Client: What is the target?

Consultant: It is the putative mRNA interferase YoeB, or possibly one domain of it. The site spans a helical stretch, nearby strands and loops, and the C-terminal tail.

Client: The target sequence is: MSQKTKLQNKKAATENAQVSFTTIGWEDFEHWRASDTKIHAEICRLIGECMRTPFEGLGKPEPLKGDLSGYWSRRITKEHRFVYYFSAGMLTVIACRYHY

The starting antibody Fv, numbered sequentially along each chain, is: VH: DVQLQESGPSLVKPSQTLSLTCSVTGDSGPIFRLSWIRKFPGNRLEYMGYVTLLGRTRYNPSLKSRISITRDTSKNQYYLDLNSVTTEDTATYYCANDSLDYWGQGTLVTVSA VL: DIVLTQSPATLSVTPGNSVSLSCRASQSVKKALHWYQQKSHESPRLLIKYASQSLSGIPSRFSGSGSGTDFTLSINSVETEDFGMYFCQQDKSFPPTFGGGTKLEIK

Backbone model:
Amino acid sequence: MSQKTKLQNKKAATENAQVSFTTIGWEDFEHWRASDTKIHAEICRLIGECMRTPFEGLGKPEPLKGDLSGYWSRRITKEHRFVYYFSAGMLTVIACRYHY
Amino acid sequence: DVQLQESGPSLVKPSQTLSLTCSVTGDSGPIFRLSWIRKFPGNRLEYMGYVTLLGRTRYNPSLKSRISITRDTSKNQYYLDLNSVTTEDTATYYCANDSLDYWGQGTLVTVSA
Amino acid sequence: DIVLTQSPATLSVTPGNSVSLSCRASQSVKKALHWYQQKSHESPRLLIKYASQSLSGIPSRFSGSGSGTDFTLSINSVETEDFGMYFCQQDKSFPPTFGGGTKLEIK
């Protein structure tokens, strides 16, 4: 295996940041992009924080219970919550509008 | 995908409570927010309110606490109660998902003596 | 509440011609403006979201434009199945509100 191929493989792995959205999560994200740039930016900041430290840091992360067990929540604003799932290096944005 | 269907009485007398059910079917995962919308004669649409997965609600102020939206998690059903109705509440009532891209077929409720 | 004013109230068109429908908001909704079609005895059908975003399954002759307070739904080369009511809807501020509608009818 050539040095060029090894470098390309390393770059691909490094660039393989894994953030996914459920249908609801994506619709919520699009809503904020279309309607409120400050809230959109805060959600982007929370996404970055989750990739760096999925269960600590910004927004007072807390595990959810009941019907939402397995998900986590961070605060966007008083009214809005960032609901997510993190496992195996992948962040899944479940919802990011309104409070559950 | 999700399928929504409204059901309930088609005729309600003034001063009574209008009660409707939205039944949700399909393997789309949980609905994080379910909304009720109504369409009056003359094509005016009014957003009524929503209930979230864990039961939080928000209502259009125009309905002045006459409205209650609830859910039954075991039946995957959502309920609209509108108290003290008048003939001005005659409308087609719809339930819809969070982004308002899936609507039920609607049910006409006539309020008449 | 944010008031959406649609014009014209009725638009008569010969199939094959193009039309534009207007929606004006009483205050900025940025791009949080959506367009619906509703035919007789049917539920509303989402055509365009976020002012200009196309949707799978919607004919490409439908397009939207605008931002802030002035929005346009364009139908290029109207077909007979396009006749019916068209509503704009804002979701910038609670409660969401709808325009009064434009009826598209055959000339």

Consultant: Every structure and effect here is computed, and none is confirmed by experiment. Each mutant is compared with the parent sequence, the best so far. Binder residues carry VH or VL; the rest are the target's.

Client: What do VH P30Q and VL A32T do?

Consultant: They give a predicted gain and are carried forward. VL T32 rests against A34 and S35, which alanine only grazed, while VH position 30 still just brushes I24. Threonine's extra bulk may help, though the mutations are not separated.

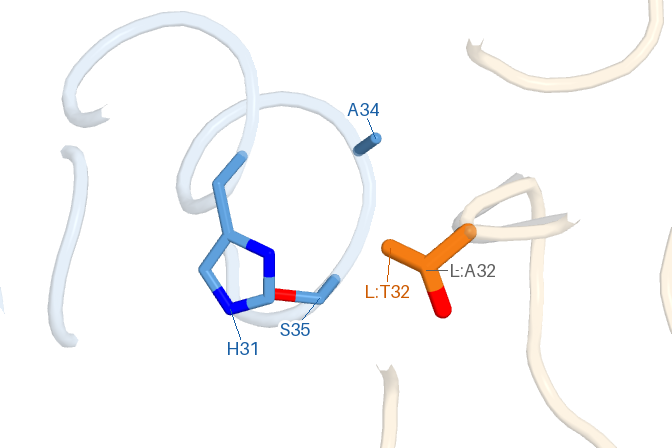
VL A32T beside H31, A34 and S35, with the old side chain gray, the new one orange and target residues blue. Only one of the repeated predictions is pictured each time, with dashes for its possible hydrogen bonds; only those that persist from model to model count as bonds in the text.

Client: And VH I31F, VH F32D and VH R58K?

Consultant: This mutant is predicted to improve binding and becomes the parent sequence. VH I31 hardly reached the target, but VH F31 nestles among L68, Y71, V83, I94, A95 and Y100. It takes over much of the hydrophobic patch from VH position 32, whose aspartate keeps only I24. VH K58 adds a salt bridge to E79, so both ring burial and charge pairing may contribute.

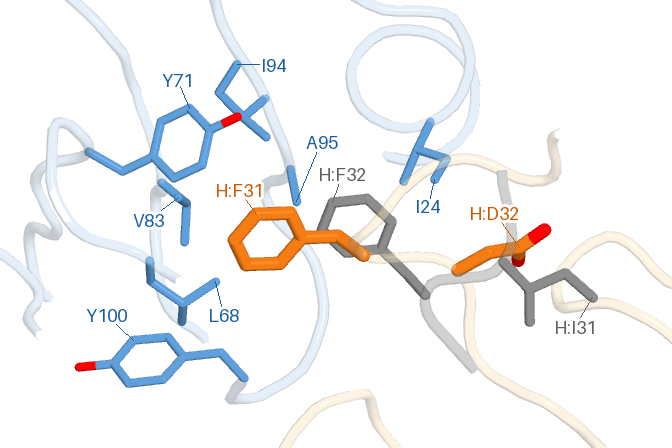
VH I31F and VH F32D near I24, L68, Y71 and I94, with the old binder laid onto the new pose.

Client: What about VH D32E with VL K49Q?

Consultant: That brings a large predicted loss. VH E32 still touches I24, but neutral VL Q49 gives up the salt bridge to E30. VH F31 also slips off V83, A95 and Y100. Either disruption could be responsible.

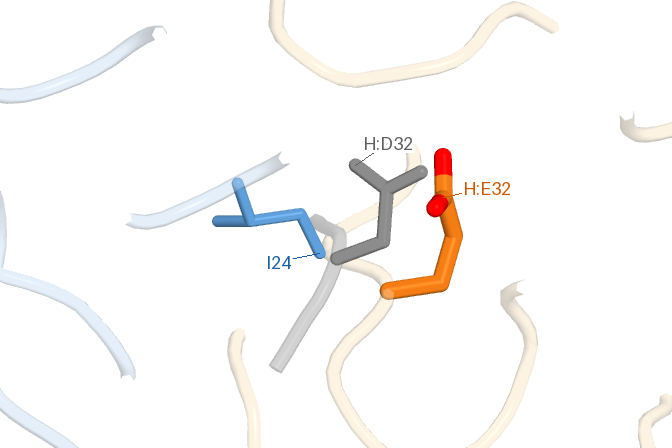
VH D32E beside I24.

Client: How do VH Q30S, VH T52N and VL K30N fare?

Consultant: They are predicted to impair binding greatly. In the parent sequence, VH Q30 now touches L68 and hydrogen-bonds to the D67 backbone; the shorter serine does neither. VH N52 loses threonine's hydrogen bond to the Y100 backbone, and VH F31 leaves Y100. A new bond from VL N30 to the S35 backbone apparently cannot compensate.

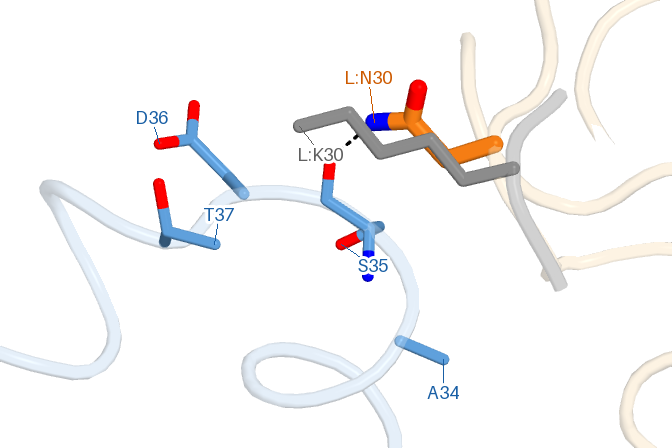
VL K30N near A34, S35, D36 and T37.

Client: And VH S28V with VH D98N?

Consultant: Predicted binding is about the same, so the parent sequence stays. VH position 28 gives up only a glancing contact with I24. VH N98 removes a negative charge near D28, without evident benefit in this pairing.

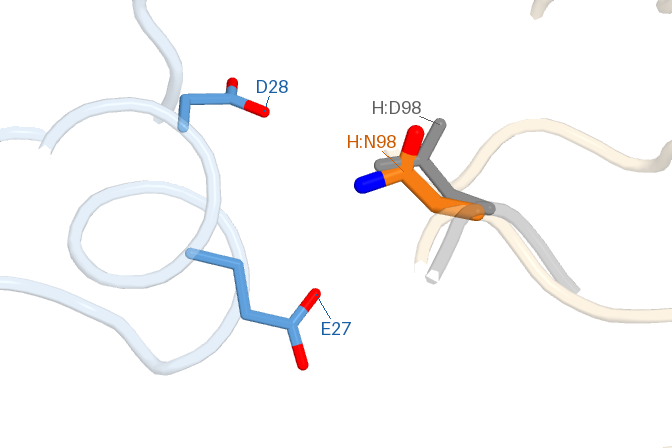
VH D98N near E27 and D28.

Client: What happens with VL D91T and VL F94G?

Consultant: The predicted loss is large. Threonine cannot replace the salt bridge from VL D91 to R97, and the hydrogen bonds from VH T52 and VH R56 to the tail vanish too. VL position 94 has no stable target contact either way, though glycine might loosen its loop.

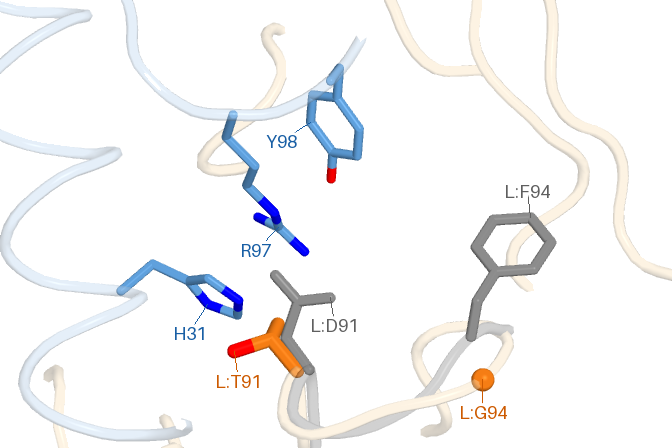
VL D91T and VL F94G with H31, R97 and Y98.

Client: What about VH T52I and VL K49R?

Consultant: They are predicted to impair binding. Isoleucine lacks threonine's hydroxyl, and the bond to the Y100 backbone goes. Arginine keeps the positive charge at VL position 49 yet fails to pair with E30, suggesting that geometry matters as well.

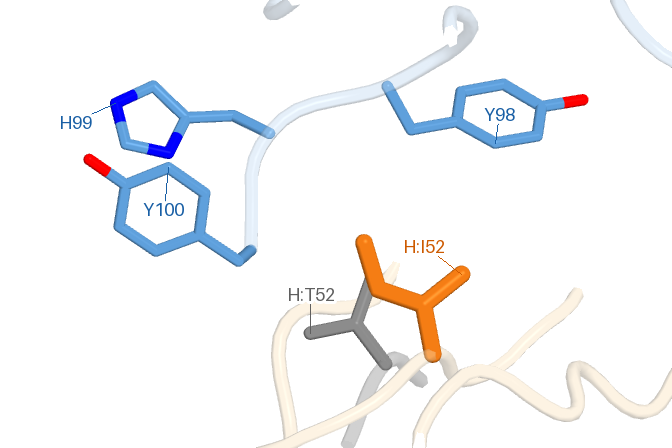
VH T52I beside Y98, H99 and Y100.

Client: And VH R33K with VH T52N?

Consultant: Together they cause a large predicted loss. VH K33 lies against Y98 as arginine did. VH N52 touches Y100 without the backbone hydrogen bond, and VH F31 loses V83, A95 and Y100. Threonine may hold the tail where that ring can reach it.

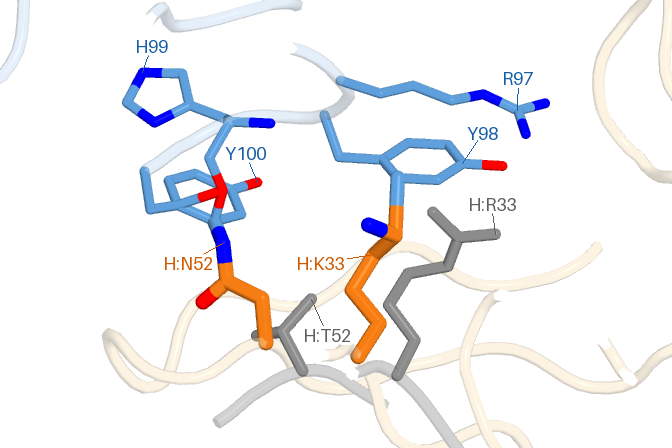
VH R33K and VH T52N along R97, Y98, H99 and Y100.

Client: How about VH F31I with VL K92S?

Consultant: Predicted binding is greatly impaired. Isoleucine keeps just Y71 and I94 from the ring's patch, VL S92 drops lysine's contact with S35, and VH T52 loses its bond to Y100. The smaller hydrophobic side chain probably underfills the pocket.

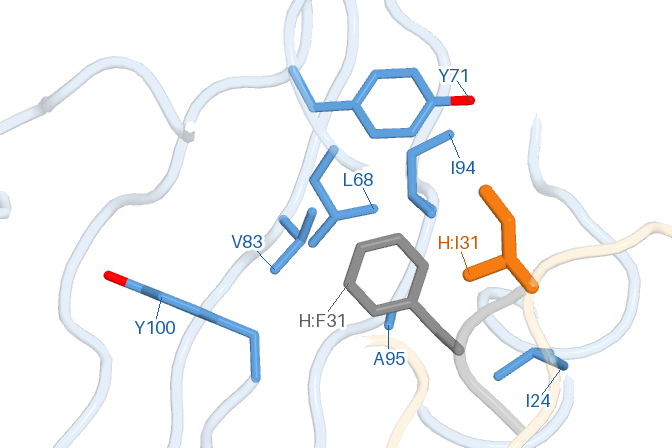
VH F31I among I24, L68, Y71, V83, I94, A95 and Y100.

Client: What do VH D101N and VL K31M do?

Consultant: They leave predicted binding essentially unchanged and are not kept. VH N101 removes a negative charge near E27, and VL M31 turns a light touch on A34 into packing and a backbone hydrogen bond. These contacts look favorable, so they do not explain the flat result.

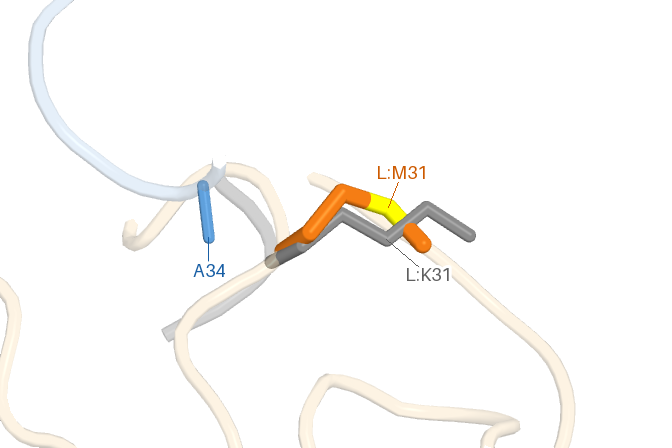
VL K31M beside A34.

Client: And VH R56L, VH D98T and VL F94L?

Consultant: The result is a predicted loss. VH L56 still touches H99 but loses arginine's hydrogen bond to it and the contact with Y100. That may outweigh any relief from removing the VH D98 charge near D28. VL position 94 remains without a lasting target contact.

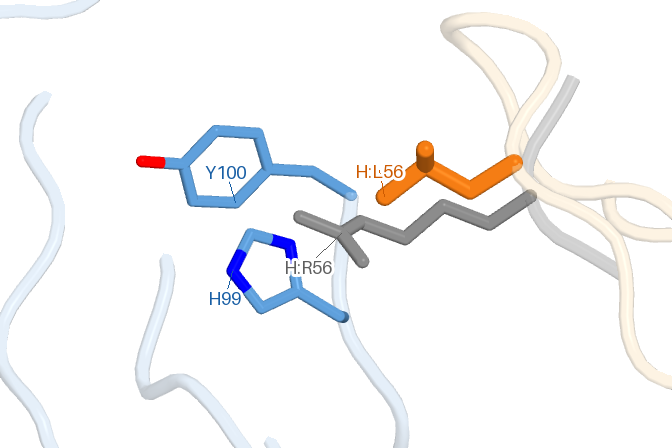
VH R56L beside H99 and Y100.

Client: What about VH Q30G with VL Q53L?

Consultant: This pair is predicted to impair binding. Glycine gives up the VH Q30 contacts with D67 and L68, while leucine cannot make the hydrogen bond from VL Q53 to E30. Both glutamines may be useful for their reach and polar tips.

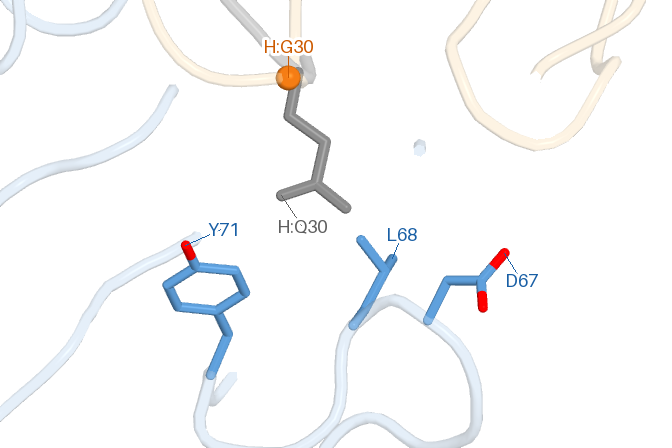
VH Q30G near D67, L68 and Y71.

Client: How does VH F31I fare with VH L54D?

Consultant: It shows a large predicted loss. VH I31 makes no stable contact in this pose. VH D54 keeps Y100 but loses L68, a hydrophobic neighbor ill-suited to a carboxylate, and the bond from VH T52 to Y100 disappears. Both mutations plausibly weaken the nonpolar core.

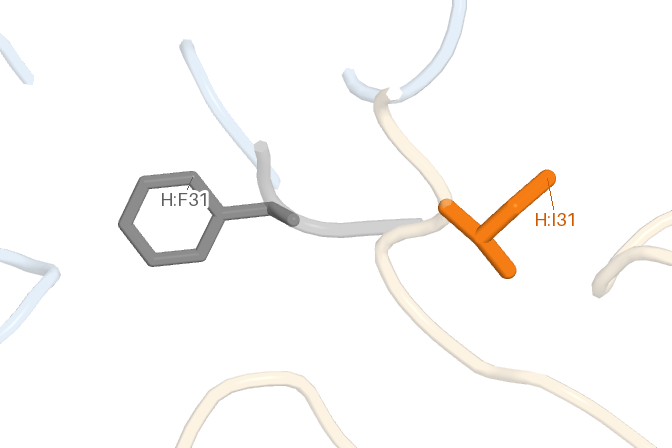
VH F31I, with the old binder laid onto the new pose and no target residue close enough to draw.

Client: And VH D98S with VH D101K?

Consultant: They yield a predicted gain and enter the parent sequence. The old aspartates sat near D28 and E27. VH S98 only grazes Y98, and VH K101 makes no lasting contact. Elsewhere, VH F31 adds L64, VH Q30 meets Y71, and VH L54 forms a backbone bond with Y100. Earlier mutants neutralizing just one aspartate brought no gain, so the larger charge shift may be what helps.

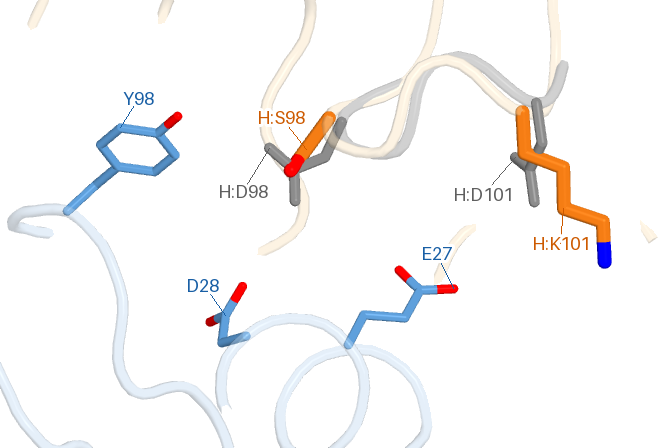
VH D98S and VH D101K near E27, D28 and Y98.

Client: What about VH D32Y and VH L53Y?

Consultant: There is no appreciable predicted change, and the parent sequence stands. VH Y53 rests on L68 as leucine did, while VH Y32 only skims I24. The added rings find no new partners.

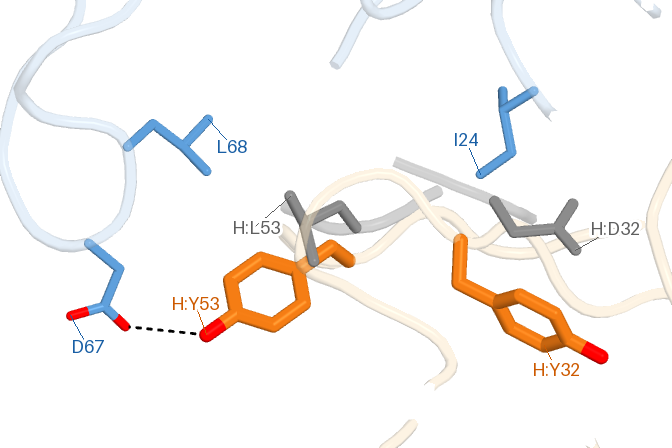
VH L53Y and VH D32Y near I24, D67 and L68.

Client: Which design is best overall?

Consultant: The one carrying VH P30Q, I31F, F32D, R58K, D98S and D101K with VL A32T. It shows a large predicted gain over the start, with a confidently modelled interface.

Its sequence is: VH: DVQLQESGPSLVKPSQTLSLTCSVTGDSGQFDRLSWIRKFPGNRLEYMGYVTLLGRTKYNPSLKSRISITRDTSKNQYYLDLNSVTTEDTATYYCANSSLKYWGQGTLVTVSA VL: DIVLTQSPATLSVTPGNSVSLSCRASQSVKKTLHWYQQKSHESPRLLIKYASQSLSGIPSRFSGSGSGTDFTLSINSVETEDFGMYFCQQDKSFPPTFGGGTKLEIK

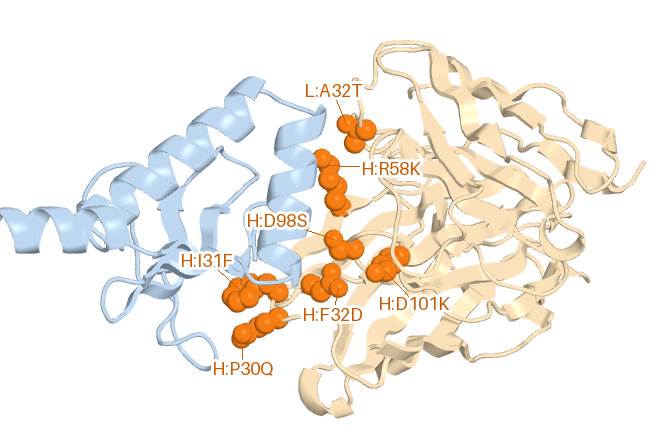
The final complex, with the target pale blue, the binder pale orange and side chains differing from the start as orange spheres.

Client: So what does this target want?

Consultant: The predictions favor an aromatic ring at VH F31, in the pocket around L68, Y71 and I94, supported by nonpolar VH L54 and long, polar VH Q30. Along the tail, they favor the small hydroxyl side chain of VH T52 at Y100 and the hydrogen-bonding VH R56 at H99. Charges should complement the target: VL K49 with E30, VL D91 with R97, VH K58 with E79, and VH R33 with D28. VL T32 and VL Y50 cover the helix around A34.

Most mutations came in groups, so individual credit is uncertain. Still, the predictions argue against shrinking VH F31 or VH Q30, replacing VH T52, breaking the salt bridges, or leaving VH positions 98 and 101 both acidic beside E27 and D28.